Client: Which surface of the target does the binder cover?

Consultant: A stretch of strands and adjoining loops on a DUF1508 domain-containing protein from Betaproteobacteria. The structures and binding effects are all computational predictions, with no experimental measurements behind them.

Client: The target sequence is: MSASFQLKKSVDGQFYFSLRAADGLSVLRSETYTTLASARNGIESVRKNAGTESRYAFEKSANGKSYFNLKAANGQIIGSSPLYADPNGAKQAADTVRHHAATAPVHDA

The starting design, a helical minibinder of 69 residues, is: SAAAEVARFRDEVARLAGGDRAEIRRILRFASRITGVPVSRYLGYLFSPEDIGFLRVRLDLDRKRVARQ

The two are predicted to dock like this:
């Protein structure tokens, strides 16, 4: 299985996407959008920004676990990773986004 | 202090986000009051284990945003 975007509808009727790695685990989840078109534009924003290292902000959570945010040029967060036990997990997830987001197909789930 | 209160709240929500859904809902109402983020945004994370994992990140981000303001 290759990496793919999963375009989803939340229970409150809003839209969001995730990027699922080849192993089936999601490495990035978007904010919610009020329209499907906006969610699709969010996917294109990920594709555009995924290759730029300065758009990745690596963070620590309250309990010391690691994650990253992917940002657009204006500083807005396009999506965030889940928590990883250590920084290497977050870096590997960011590498998945960096290497695969530009070409990953979109699946409507 | 205000910083200490926010830190304790952060730890409580992070601990409970992987636990009892009813208790998570109560915590999310409190988070909504503190962060200004609608409860519905947080509730959308309760429907799979994968989504709950992302909830912890979203809560961390919203709390950090408020703390910097």
């Amino acid at each position: 299985m290759s990496a793919s975007f999963q375009l989803k509808k939340s229970v409150d009727g809003q839209f969001y996407f995730s990027l699922r790695a080849a192993d089936g685990l999601s490495v990035l989840r978007s904010e919610t959008y009020t329209t499907l078109a906006s969610a699709r534009n969010g996917i294109e924003s990920v594709r555009k920004n995924a290759g730029t290292e300065s758009r990745y902000a690596f963070e620590k959570s309250a309990n010391g676990k690691s994650y990253f945010n992917l940002k657009a040029a204006n500083g807005q967060i396009i999506g965030s990773s889940p928590l990883y036990a250590d920084p290497n997990g977050a870096k590997q997830a960011a590498d998945t986004v960096r290497h695969h987001a530009a070409t990953a197909p979109v699946h409507d789930a | 202090s205000a910083a200490a209160e926010v830190a304790r709240f952060r730890d409580e929500v992070a601990r409970l986000a992987g636990g009892d859904r009813a208790e998570i809902r109560r915590i999310l109402r409190f988070a909504s009051r503190i962060t200004g983020v609608p409860v519905s945004r947080y509730l959308g994370y309760l429907f799979s284990p994968e989504d709950i994992g992302f909830l912890r990140v979203r809560l961390d981000l919203d709390r950090k945003r408020v703390a910097r303001q």

In the first step, does binding go down after Phe47Glu?

Consultant: No, predicted binding goes up sharply. In the binder's third helix, Phe47 rests against target Val11. Glutamate keeps that contact and adds a hydrogen bond to Val11's backbone, which a phenyl ring cannot offer. That probably explains the gain, and the change carries forward.

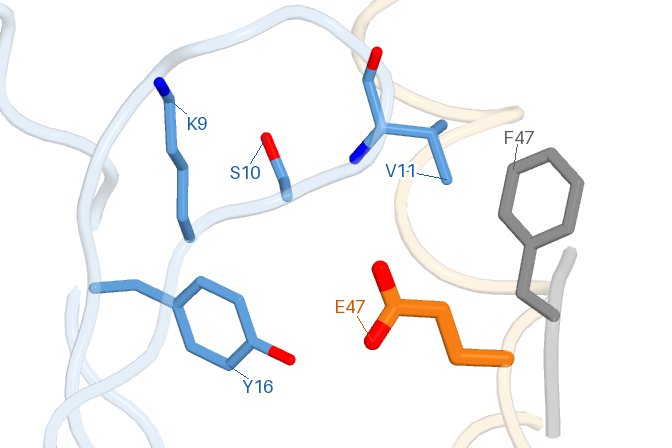
Phe47Glu near target Lys9, Ser10, Val11 and Tyr16, with the old side chain gray, the new one orange and target residues blue. Throughout, dashed lines are the polar contacts of just the one model drawn; the text counts only contacts that most of the models share.

Client: Verdict on Glu47Gln?

Consultant: Predicted to be neutral against the best design so far. Glutamine keeps the Val11 contacts, touches target Ser10 and bonds to Lys9's backbone. Hydrogen bonding seems to matter more here than charge. Glu47 stays.

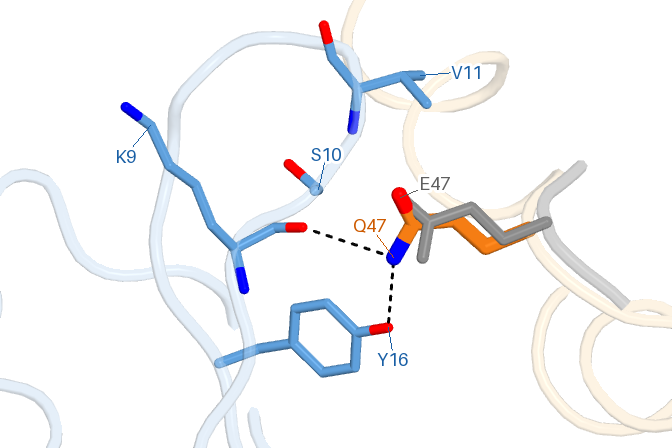
Glu47Gln near target Lys9, Ser10, Val11 and Tyr16.

Client: Should I expect Ser40Ile + Arg41Tyr to boost binding?

Consultant: No, expect a decline. In the third helix, Ile40 leans on target Asp12, which serine only grazes. Tyr41, however, gives up arginine's salt bridge to Asp12 and its contact with target Thr32. Leaving that acid without its partner may hurt, but neither change is isolated here. Both are dropped.

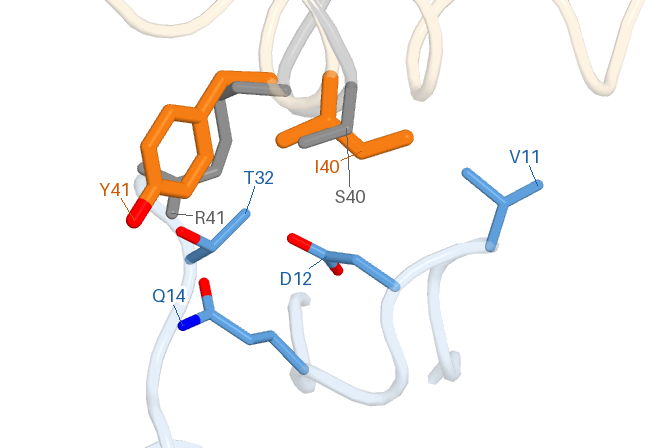
Ser40Ile + Arg41Tyr near target Val11, Asp12, Gln14 and Thr32.

Client: Does Ser40Gly + Lys64Asp reduce the binder's hold?

Consultant: Yes, the modelled hold is greatly reduced. Position 40 hardly reaches the target either way. Lys64, in the fourth helix, forms a salt bridge with target Glu59 and hydrogen bonds to Tyr67 and the Lys60 backbone. Aspartate loses them all, making it the likelier cause. Neither change is kept.

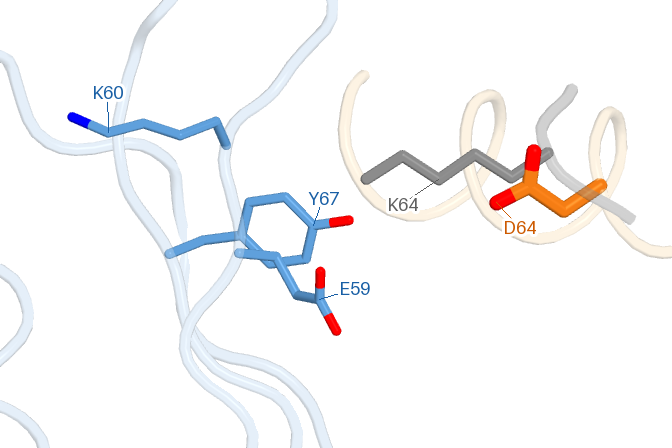
Lys64Asp near target Glu59, Lys60 and Tyr67.

Client: After Arg10Ile + Gly44Thr, does binding go down?

Consultant: No, it is predicted to rise. Gly44, in the third helix, only skims the surface, whereas threonine sits against target Ser10 and hydrogen bonds to Arg29. In the first helix, Ile10 has less contact with target Ala62 than arginine does. Elsewhere, binder Asp11 gains a bond to target Asn63, and binder Arg41 loses its contacts. Thr44 may fill a gap, though the credit belongs to the pair, and both carry forward.

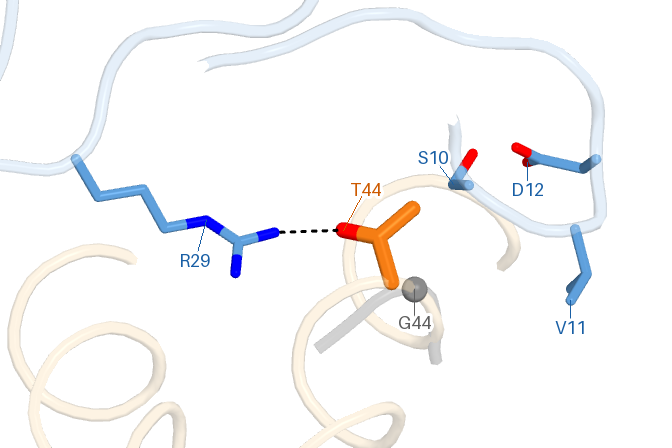
Gly44Thr near target Ser10, Val11, Asp12 and Arg29.

Client: Verdict on Val57Ile?

Consultant: Strongly detrimental in the predictions. Both side chains reach from the fourth helix to target Tyr67, Pro82 and Leu83, but with isoleucine, binder Asp60 and Leu61 stop packing against Tyr67. The extra carbon may wedge a snug fit apart, despite new salt bridges to target Lys8. Valine stays.

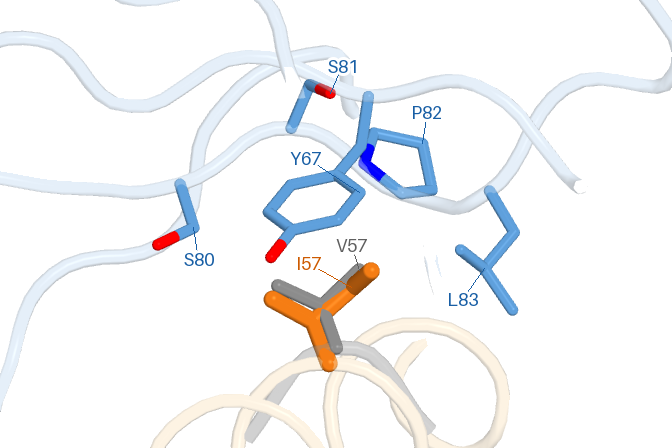
Val57Ile near target Tyr67, Pro82 and Leu83.

Client: Should I expect a boost from Asp60Thr?

Consultant: No, expect a steep decline. At this fourth-helix position, threonine still touches target Ser61 and Tyr67, but loses aspartate's hydrogen bonds to Tyr67 and the Ala62 backbone. A hydroxyl apparently cannot replace the carboxylate, so Asp60 remains.

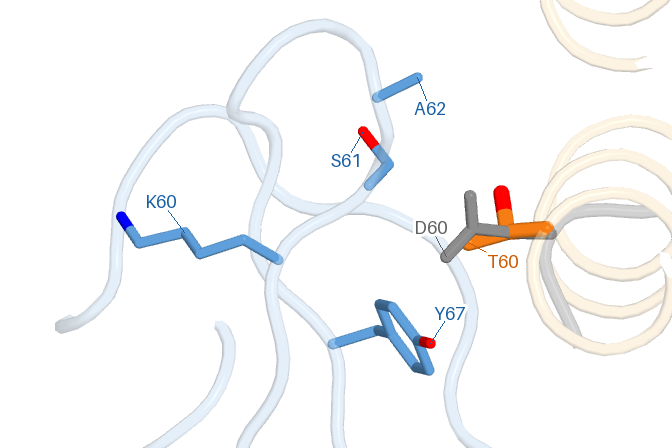
Asp60Thr near target Lys60, Ser61, Ala62 and Tyr67.

Client: Does Val57Ser loosen the hold?

Consultant: Yes, the predicted hold is far weaker, and valine stays. No reliable bound arrangement emerges, so the new contacts are unknown. Serine is plausibly too small and polar for the hydrophobic patch of target Tyr67, Pro82 and Leu83.

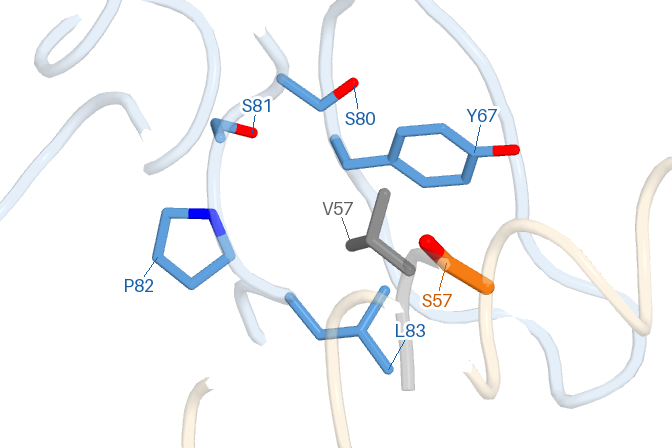
Val57Ser laid onto the earlier design's pose, near target Tyr67, Pro82 and Leu83.

Client: Does binding go down after Arg58Asn?

Consultant: Yes, predicted binding falls. Arg58, in the fourth helix, forms a salt bridge with target Glu31, while the shorter, uncharged asparagine finds no lasting contact. That charge pair appears useful, and arginine is retained.

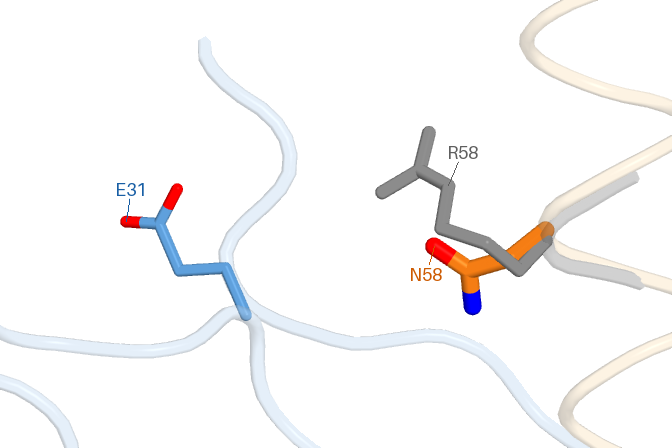
Arg58Asn near target Glu31.

Client: Verdict on Thr44Lys + Glu47Leu?

Consultant: Predicted to be very detrimental, and the binder cannot be placed with confidence. Lysine would bring positive charge near target Arg29, threonine's bonding partner, and leucine's side chain cannot bond to the backbone of target Val11. Either could be responsible, and both are discarded.

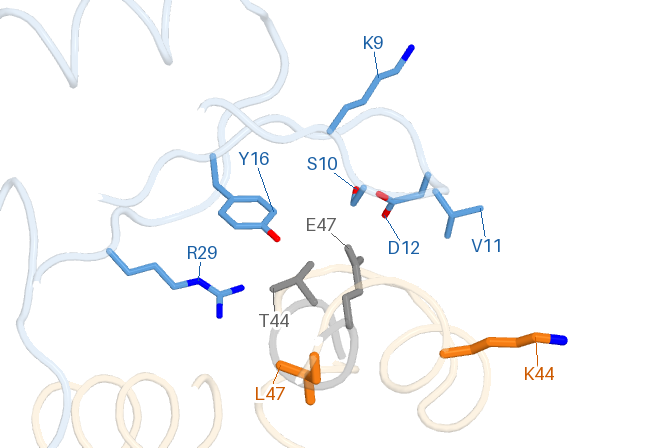
Thr44Lys + Glu47Leu near target Ser10, Val11 and Arg29.

Client: Should I expect Lys64Asp alone to boost binding?

Consultant: No, expect a large decline. Lysine's links to target Glu59, Lys60 and Tyr67 vanish again, and Glu59 may repel the new acid. This step shows the change is damaging without Ser40Gly. Lysine stays.

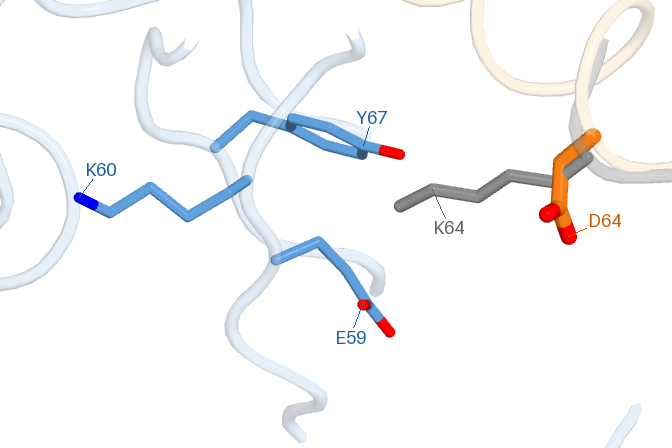
Lys64Asp near target Glu59, Lys60 and Tyr67.

Client: Does Arg58Asn + Asp60Tyr reduce the hold?

Consultant: Yes, the computed hold drops severely, leaving no trustworthy picture of the complex. Presumably the salt bridge to target Glu31 goes, while a bulky ring disrupts aspartate's bonds to target Ala62 and Tyr67. The pair is set aside.

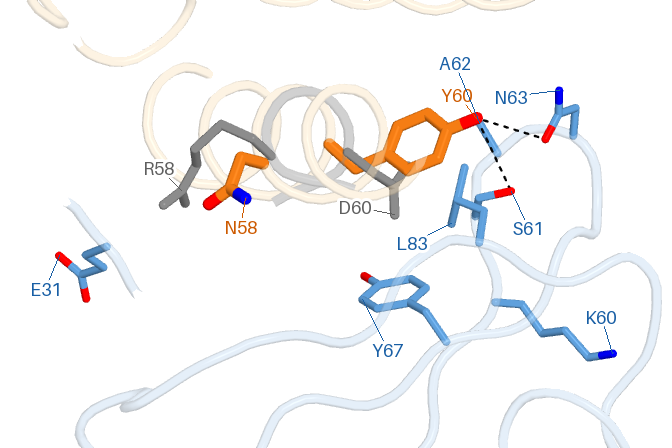
Arg58Asn + Asp60Tyr near target Glu31, Ser61, Ala62 and Tyr67.

Client: After Arg56Leu, does binding go down?

Consultant: No, it goes up in the predictions. Both residues lie against target Leu83 from the fourth helix. Binder Ile10 now meets target Asn63, while binder Asp11 loses its bond there. These contacts don't clearly explain the gain, though a nonpolar side chain may suit Leu83 better. Leu56 joins the best design so far.

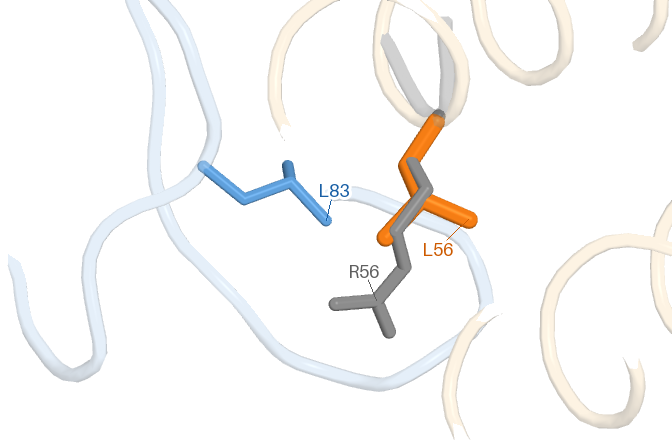
Arg56Leu near target Leu83.

Client: Verdict on Arg41Tyr alone?

Consultant: Neutral, as modelled. Either side chain rests on target Thr32. In this design Arg41 has no salt bridge to lose, which may explain the contrast with Ser40Ile + Arg41Tyr, although Ile40 could also account for it. Arginine stays.

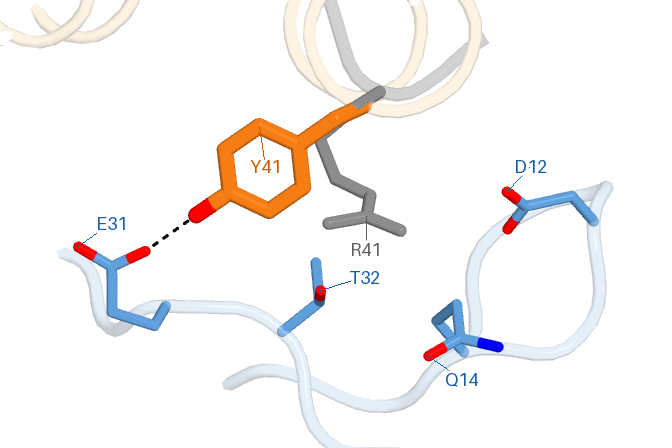
Arg41Tyr near target Asp12, Gln14, Glu31 and Thr32.

Client: Should I expect Val57Trp to boost binding?

Consultant: No, expect a sharp decline, with no dependable placement of the binder. Tryptophan is probably much too large for valine's space beside target Tyr67, Pro82 and Leu83, so it is not adopted.

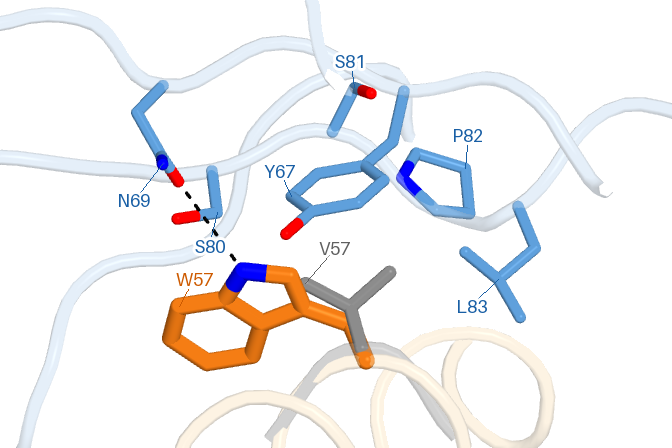
Val57Trp near target Tyr67, Asn69, Pro82 and Leu83.

Client: Does Lys64Arg weaken the hold?

Consultant: No, the predicted hold is about the same. Arginine preserves the salt bridge to target Glu59 and the bonds to Lys60 and Tyr67, suggesting that either long, positive side chain serves. Lysine remains.

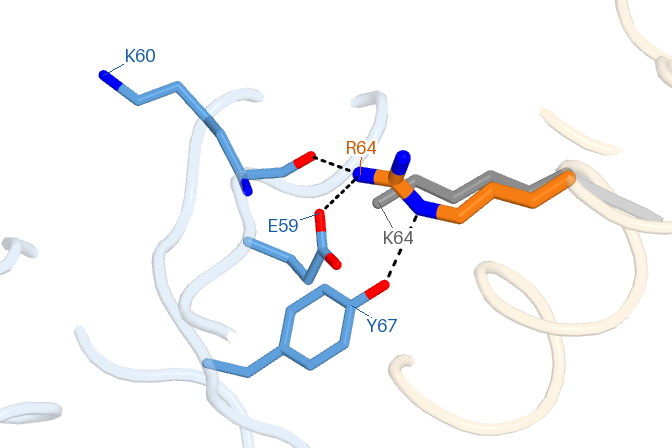
Lys64Arg near target Glu59, Lys60 and Tyr67.

Client: Which design is best overall?

Consultant: The one carrying Arg10Ile + Gly44Thr + Phe47Glu + Arg56Leu. It has a confidently modelled interface and is predicted to bind far better than the start.

Its sequence is: SAAAEVARFIDEVARLAGGDRAEIRRILRFASRITGVPVSRYLTYLESPEDIGFLLVRLDLDRKRVARQ

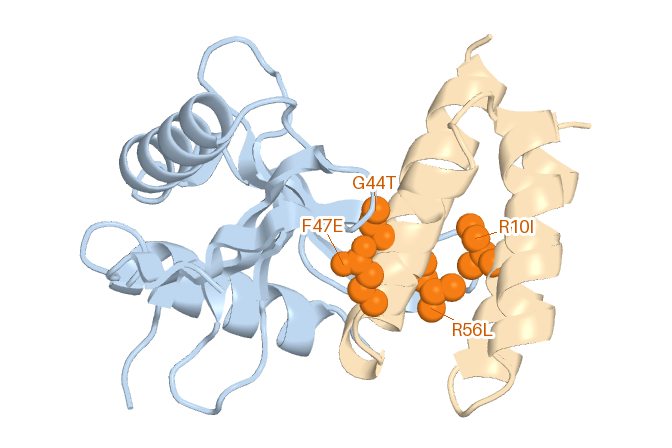
The whole final complex, with the target pale blue, the binder pale orange and side chains that differ from the start as orange spheres.

Client: What does this target want from a binder?

Consultant: On the fourth helix, the predictions favor a compact, nonpolar Val57 against target Tyr67, Pro82 and Leu83, with leucine at 56. They also favor a hydrogen-bonding Asp60, Arg58 facing target Glu31, and lysine or arginine at 64 facing target Glu59. Binder Tyr45, Asp51, Phe54 and Leu61 make contacts too, but no step tests them.

On the third helix, they favor glutamate or glutamine at 47 to bond to the target's backbone, and Thr44, whose benefit appears together with Ile10. Position 41 tolerates arginine or tyrosine in the final design. They argue against a larger residue or serine at 57, threonine at 60, asparagine at 58, aspartate at 64, phenylalanine at 47, and Lys44 paired with Leu47.